The target is a DNA-binding FadR family transcriptional regulator from Actinomycetes.

Target sequence: MARQSLVAATVERFSDDVLEGRFPPGTQLPPEADLAERYGVSRLTAREAIKLLQAQGVVRGVPGRRSEVAPVAQWTGLEMLVRSVSRADDAGPVALQLVAVRRMIETGAAALAAEHRTDDDLAALERHLGGMRDAHTAADVDAFVRADIAFHDVVLRAGGNVFLAVVMEPLGRVLQHARRDTSSHEPVQRHAIAEHGHVLDAVRARDAERARDAMASHMDQTEADLRHFVLRQT

Starting binder sequence: SSFAFLVFLILLRRLAELKRAFSSDSDDDGDEPSSEDFDFFKDLFSDADKEFGPEDPEARETFRELLREFFSR

In silico complex, binder last:
């Protein structure tokens, strides 16, 4: 296994131990050698895994002491936060709240995209919507989800806000499973294609308020589909 | 506090870190953040506080400290 894959696997196992309470917040982690032994990896691999968790705010350095697990409020990694709540059997309400977060952010992103998009951005949006239609016709859920993600990524980038795509990138990763679950239902795909078409039309027209409203409608439809097809709430 | 608020707290912390990184790299010739980039997030986090702000005083104070940090300077 390549060292980069081994580092990623070690991060995942360490994260699971943190979430299961094996490393309580505010207590010192074992020495790197002990972590390396625990996970069956080299000390270098264990050190790189710890660096990645430090970058996510999950692990913090303490001057003159070994690192410790930080309080959850200090975490900057959305994946770890989502995993911590999902293990507490709140997955349904979590998915709904993630859609609410997307609604607040992506409506503004669509308005910015309408104002600032390039012709290349528009061509990319058209290509990804075409990909959703093709995947729908082929009943290819994975291709549908990839095109959906790509469409929203263009919307986030087309507004020219230097922070927006970077800050939202972890949210896209944690939402991928939920997107697959909803998109496994054929009516959800039809609803999404229609809603994406309305967003595209508004962005093409450079109509910021229409783009905002179309994205809000898309998020509202996404919430309704999640409630009806995945959470079985009607 | 709601899960949505914790997500916004993490987003705000990430933004604060990115802003500090731009400040540390102030001699970068590239795309520096504009006031419009910050204004987008000002409105966003104001709405998030109104919609999802928890009654837990500690979580709200952490959020407001990060807001002050992000928008100061």

Nothing here was tested in an assay: all structures and all effects on binding are model predictions.

The first variant combines Leu9Ile and Phe40Pro, and is predicted to destabilize the complex greatly. The model cannot place this binder with confidence. In the starting design, Leu9 only grazes target Ala73, whereas Phe40 rests against target Gly108, Leu112 and Leu164. Proline would remove that aromatic surface and could distort the binder's second helix, although the two substitutions are not tested apart.

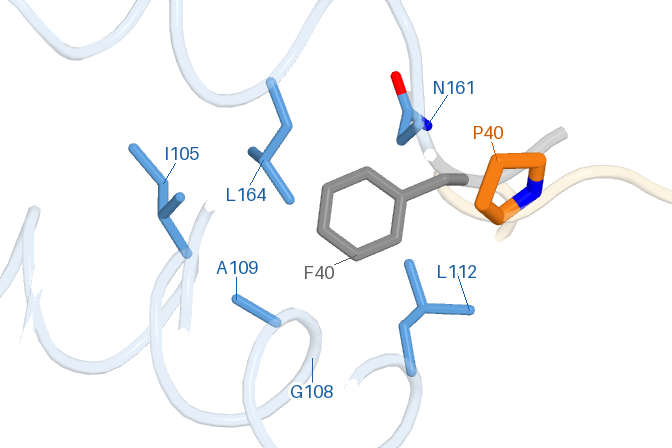
Phe40Pro, overlaid on the earlier pose near target Gly108, Leu112 and Leu164, with the old side chain in gray, the new one in orange and target residues in blue. Each close-up shows one of several predicted models, with close polar atoms joined by dashes; the description keeps to bonds found in a majority of the models.

With Leu6Tyr, the modelled hold of the binder on the target is about the same. Tyrosine keeps the leucine's contact with target Leu81 and adds Ala73, while binder Asp37 loses contact with target Phe163. This site on the first helix seems to accept a larger ring without benefiting from it, and the starting design remains the running best.

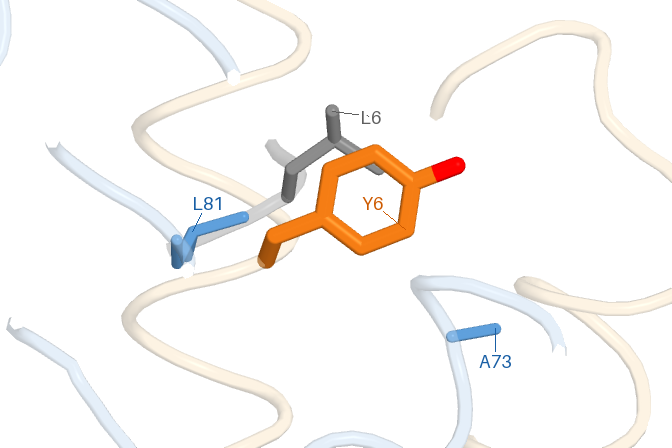
Leu6Tyr beside target Ala73 and Leu81.

In this model, Phe40Met with Leu44Lys appears to leave the binder far worse at binding the target. No reliable pose emerges. Methionine replaces the ring at target Gly108, Leu112 and Leu164 with a flexible chain, and lysine brings a charge to where Leu44 meets target Met104 and Ile105. Either change could weaken the nonpolar face of the second helix.

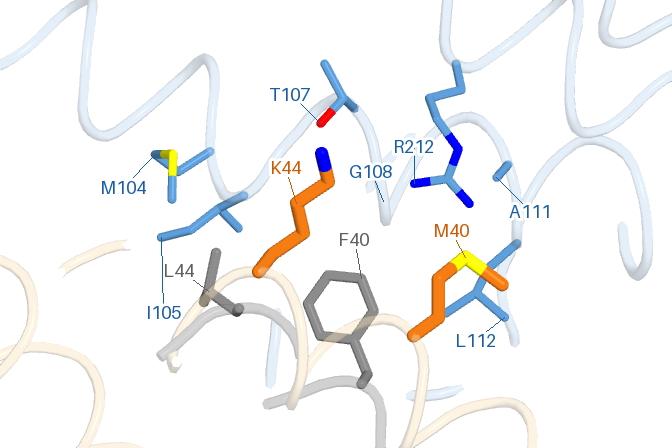
Phe40Met and Leu44Lys near target Met104, Ile105, Gly108 and Leu112.

Evaluating Phe8Trp with Arg13Leu suggests much poorer predicted binding. Tryptophan retains target Val101 and Met104 but loses Ile105. Leu13 makes no lasting contact, whereas arginine lay against target Gln74 and Thr76 and hydrogen-bonded to the backbone of Ala73. Despite some gains elsewhere, binder Phe3 also loses target Leu81 and Val82, and binder Val7 loses Leu78, suggesting that the pair shifts the first helix.

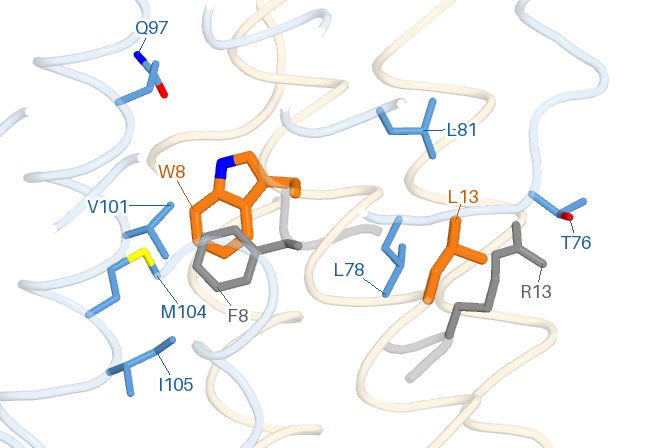
Phe8Trp and Arg13Leu with target Thr76, Val101, Met104 and Ile105.

Asp31Val gives a binder predicted to be about as tight as the running best. In the loop between the first two helices, the aspartate only brushes target Val162, and valine makes a fuller nonpolar contact with it. The added contact brings no clear benefit, and the substitution is not kept.

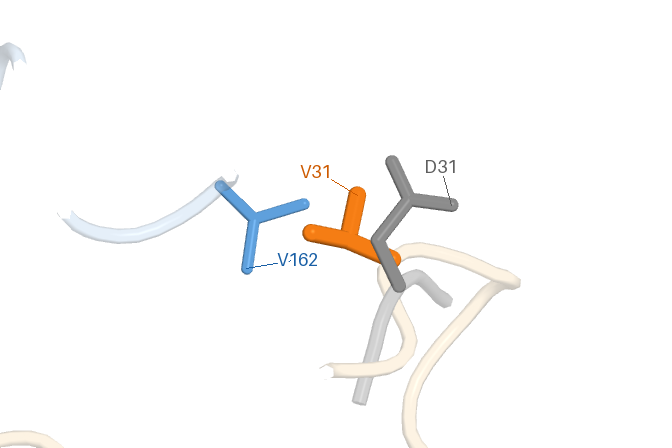
Asp31Val next to target Val162.

Phe40Trp leaves the predicted stability of the complex essentially unchanged. Tryptophan covers the same target residues as phenylalanine: Gly108, Leu112 and Leu164. The absence of a side chain on Gly108 probably leaves room for either flat ring. Phe40 stays in the running best.

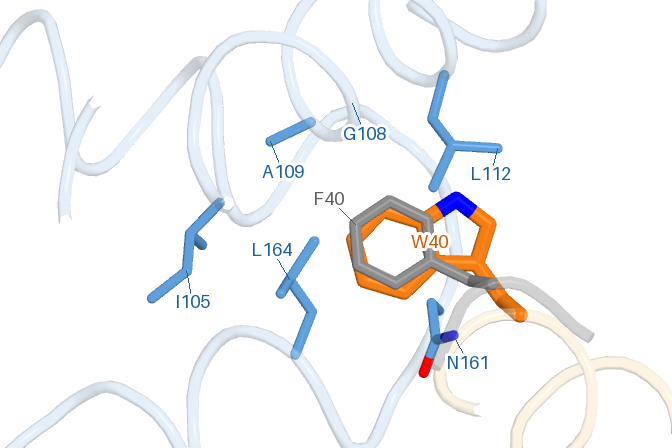
Phe40Trp against target Gly108, Leu112 and Leu164.

With Leu18Gln, the binder's predicted hold on the target tightens. Glutamine, on the first helix, meets target Phe163 and Val166 just as leucine did. Binder Asp37 gains contact with target Val162, while binder Arg14 loses its hydrogen bond to the backbone of target Val166. These changes do not clearly explain the gain, though a polar tip may suit a site partly open to water. This variant becomes the running best.

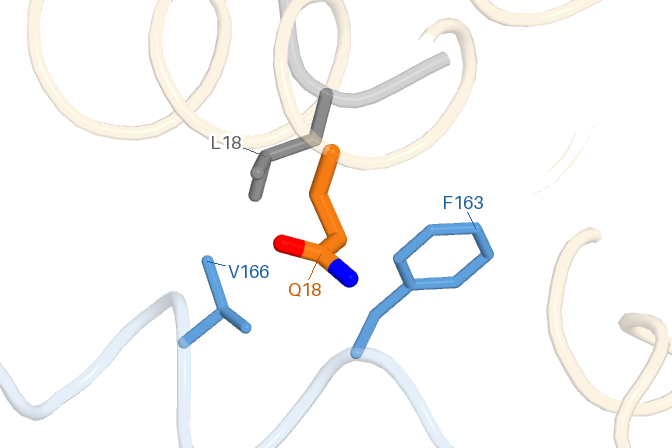
Leu18Gln beside target Phe163 and Val166.

The pair Phe3Tyr and Leu15Glu appears, in this model, to make the binder much worse at binding. Its placement on the target becomes uncertain. In the running best, Phe3 occupies a largely nonpolar pocket formed by target Leu81, Val82, Val85, Val94, Gln97 and Leu98, and Leu15 lies on target Phe163 and Val167. Burying a hydroxyl at the first site or a carboxylate at the second could be costly, and their effects cannot be separated.

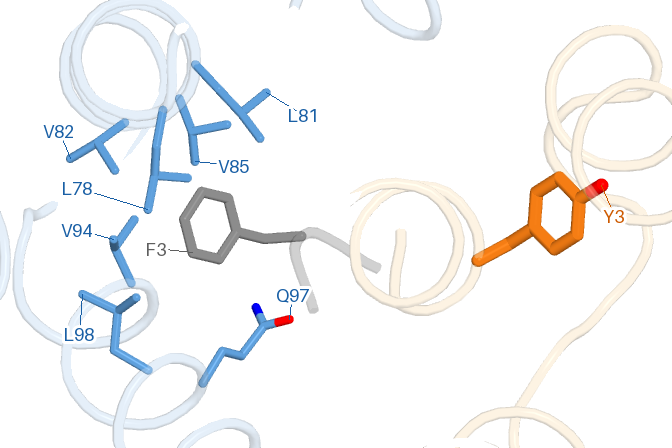
Phe3Tyr, overlaid on the earlier pose among target Leu81, Val82, Val85, Val94, Gln97 and Leu98.

The prediction for Phe3Leu suggests poorer binding to the target. Leucine keeps target Leu81, Val94 and Gln97, including the backbone hydrogen bond to Gln97, but no longer reaches Val82, Val85 or Leu98. Contacts elsewhere are both gained and lost. The likeliest explanation is that leucine, though hydrophobic, fills the pocket less completely than a phenyl ring. Phe3 is retained.

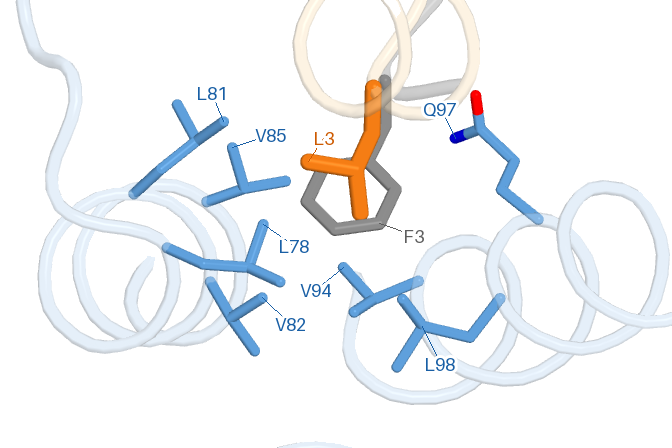
Leu6's neighbouring site, with Phe3Leu among target Leu81, Val82, Val85, Val94, Gln97 and Leu98.

Leu6Arg together with Phe38Tyr yields a binder predicted to be tighter than the running best. Arginine keeps target Leu81 and exchanges Ala73 for Val72, plausibly using its aliphatic stem while its charge stays solvated. Tyr38, on the second helix, preserves the contact with target Phe163. Binder Val7 and Leu11 gain target Leu171, and binder Ile10 trades target Leu81 for Pro170, while binder Glu51 loses target Met104. The first helix may be better seated, but neither substitution can be credited alone. Both join Gln18 in the running best.

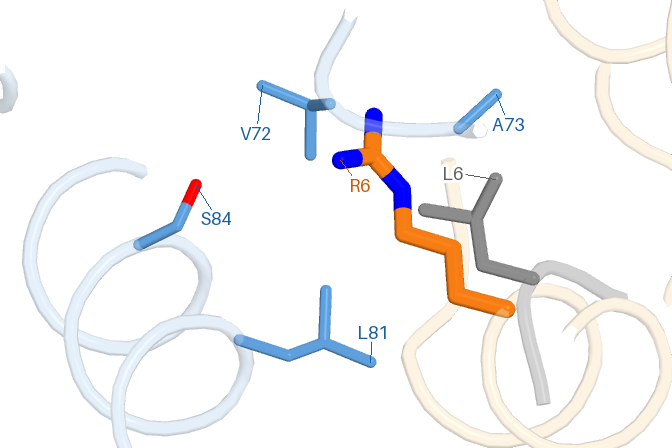
Leu6Arg with target Val72, Ala73, Leu81 and Ser84.

Asp37Trp with Glu51Phe is predicted to destabilize the complex severely. The model finds no dependable arrangement of the two chains. Asp37 had fitted against target Asn161, Val162 and Phe163, with a backbone hydrogen bond to Asn161, whereas Glu51 had only skimmed target Met104. Tryptophan may be too bulky beside this target loop, though the phenylalanine could also contribute.

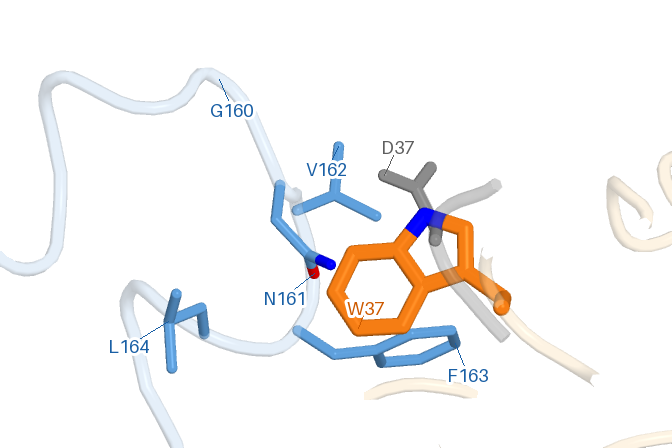
Asp37Trp, overlaid on the earlier pose beside target Asn161, Val162 and Phe163.

With Pro33Val and Glu58His, the computed hold on the target loosens sharply. Valine in the binder's loop keeps target Phe163 but loses Val162, and histidine on the third helix gives up the glutamate's contact with target Pro71. Binder Arg6 gains hydrogen bonds to the backbone of target Ala73 and Trp75, but binder Val7, Ile10 and Asp37 lose target Leu171, Pro170 and Val162, respectively. Proline may help shape the loop, although this pair does not isolate its role.

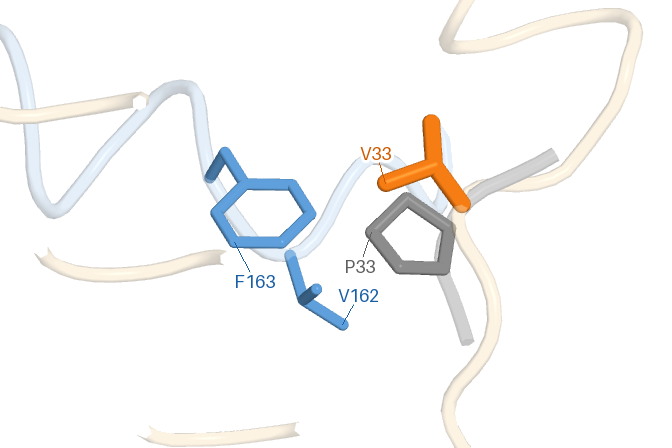
Pro33Val near target Val162 and Phe163.

In this model, Tyr38His with Asp47Glu seems to leave the binder far worse at binding. Histidine does not sustain the tyrosine's contact with target Phe163, while the longer Glu47 reaches target Met104 more fully than aspartate did. Some contacts form elsewhere, but binder Asp37 loses its backbone hydrogen bond to target Asn161, and the first helix again loses its Val7 and Ile10 contacts with target Leu171 and Pro170. A smaller, more polar ring may be a poor partner for Phe163, though the glutamate is not excluded as a cause.

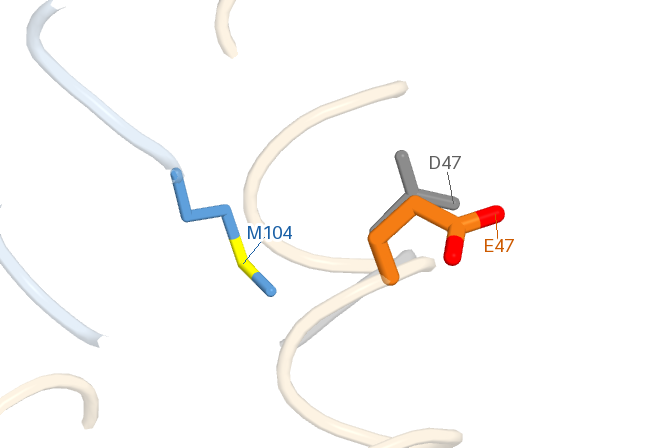
Asp47Glu beside target Met104.

Modelling Glu36Lys suggests poorer binding to the target. Both side chains, on the second helix, make only marginal contact with target Asn161, so local contacts do not explain the result. The charge reversal may act indirectly: binder Val7 and Ile10 move from target Leu171 and Pro170 to Leu78 and Leu81, and binder Leu11 loses target Pro170. Glu36 is retained.

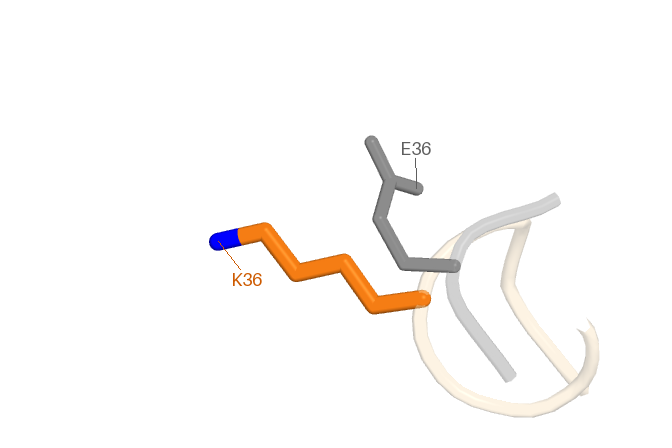
Glu36Lys, with no target residue near enough to be drawn.

Tyr38Lys combined with Asp47Trp produces a binder predicted to be much looser than the running best. No pose is well supported. Lysine removes the aromatic partner of target Phe163, and tryptophan adds bulk where aspartate scarcely reached target Met104. Like the histidine variant, this one is consistent with a preference for phenylalanine or tyrosine at binder position 38, but both also alter position 47.

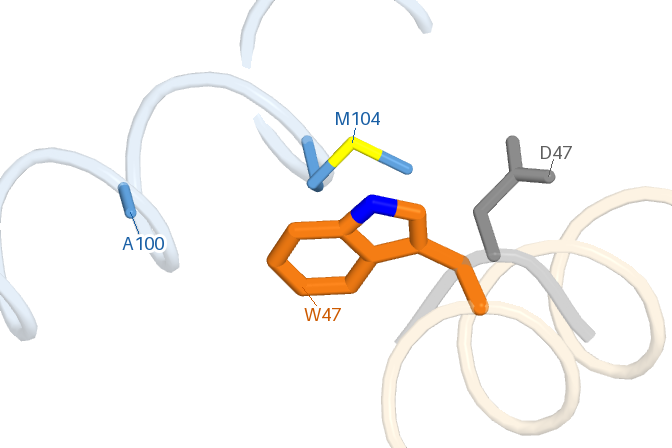
Asp47Trp near target Ala100 and Met104.

Phe41Tyr strongly destabilizes the modelled complex. Phenylalanine, on the second helix, nestles among target Phe163, Leu164 and Val167. Tyrosine instead contacts target Asn161 and hydrogen-bonds to it and to the backbone of Leu164, giving up the nonpolar packing. Binder Ile10 and Leu11 also lose target Pro170, and binder Val7 loses Leu171. The hydroxyl probably draws the ring out of its hydrophobic seat, and the new hydrogen bonds do not compensate.

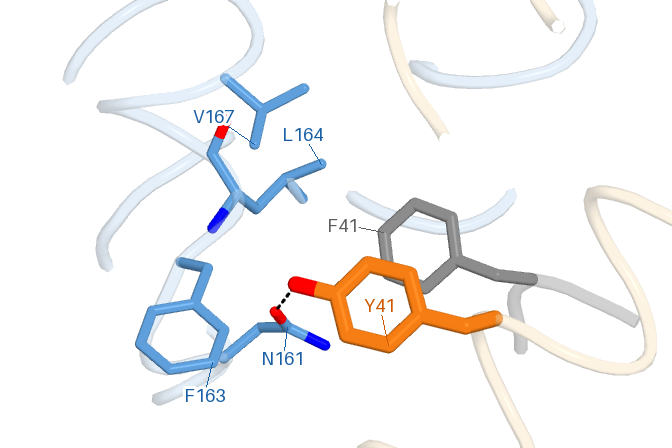
Phe41Tyr with target Asn161, Phe163, Leu164 and Val167.

With Phe3Met and Leu11Gln, the predicted hold on the target loosens greatly. The model cannot settle on a bound position. Methionine removes the ring from the pocket around target Val82, Val85 and Leu98, and glutamine puts an amide where Leu11 meets target Val167, Pro170 and Leu171. The first change echoes Phe3Leu, but either could undermine the first helix's packing.

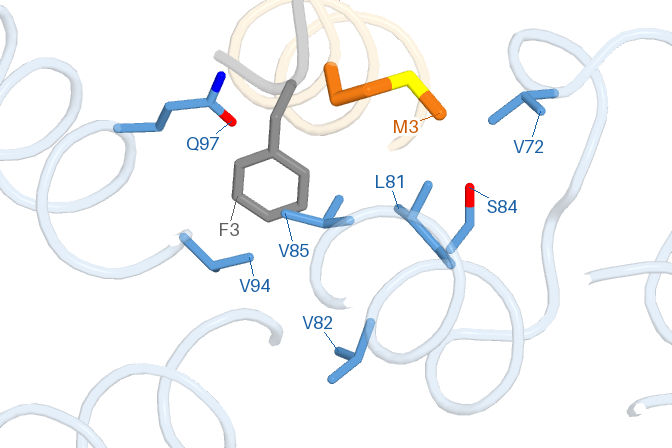
Phe3Met among target Leu81, Val82, Val85, Val94 and Gln97.

In this model, Phe40Asn appears to leave the binder much worse at binding the target. The bound pose is no longer credible. A small polar amide probably cannot cover target Gly108, Leu112 and Leu164 as phenylalanine does. Since tryptophan is tolerated, and the paired proline and methionine variants fare badly, this site appears to favor a large aromatic side chain.

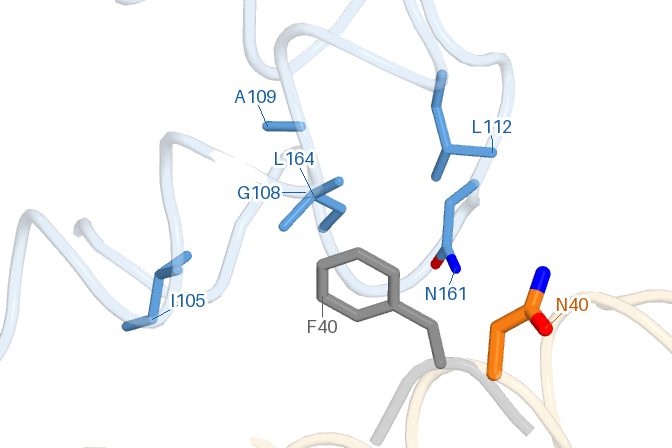
Phe40Asn, overlaid on the earlier pose near target Gly108, Leu112 and Leu164.

The best design overall carries Leu6Arg, Leu18Gln and Phe38Tyr. It is predicted to bind far better than the starting design, and its interface is modelled with confidence.

Final binder sequence: SSFAFRVFLILLRRLAEQKRAFSSDSDDDGDEPSSEDYDFFKDLFSDADKEFGPEDPEARETFRELLREFFSR

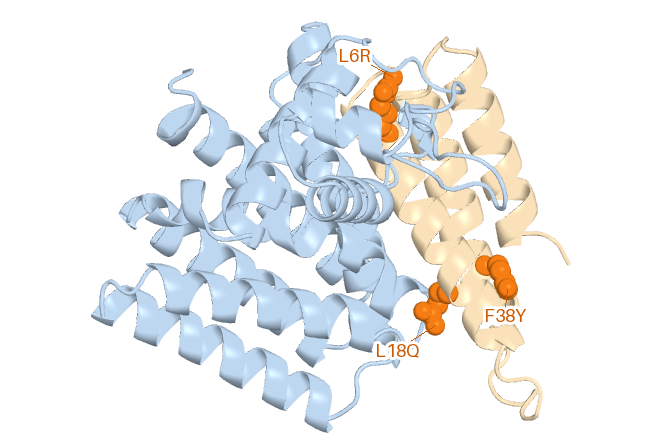
The whole final complex, with the target in pale blue, the binder in pale orange and side chains that differ from the start as orange spheres.

The predictions favor a binder that covers this target's hydrophobic surface with well-fitted nonpolar side chains. Single substitutions give the clearest evidence at three binder positions. Position 3 favors phenylalanine over leucine in the pocket around target Val82, Val85 and Leu98. Position 40 favors phenylalanine or tryptophan over target Gly108, Leu112 and Leu164. Position 41 favors phenylalanine, without a hydroxyl, among target Phe163, Leu164 and Val167.

Support is less direct for binder Phe8 and Leu44 on target Met104 and Ile105, Leu11 and Leu15 around target Val167, and Pro33, Asp37 and a phenylalanine or tyrosine at position 38 around target Phe163, because these change only in pairs. Contacts from binder Val7 and Ile10 to target Leu171 and Pro170 accompany the best design and disappear in several poorer variants.

Polar side chains are favored at selected binder sites: glutamine at 18, arginine at 6 alongside Tyr38, and glutamate rather than lysine at 36. Binder Arg14 also forms a salt bridge with target Glu169 in the final model. The predictions argue against shrinking the aromatic anchors, putting polar or charged groups into the nonpolar core, and trading hydrophobic packing for extra hydrogen bonds.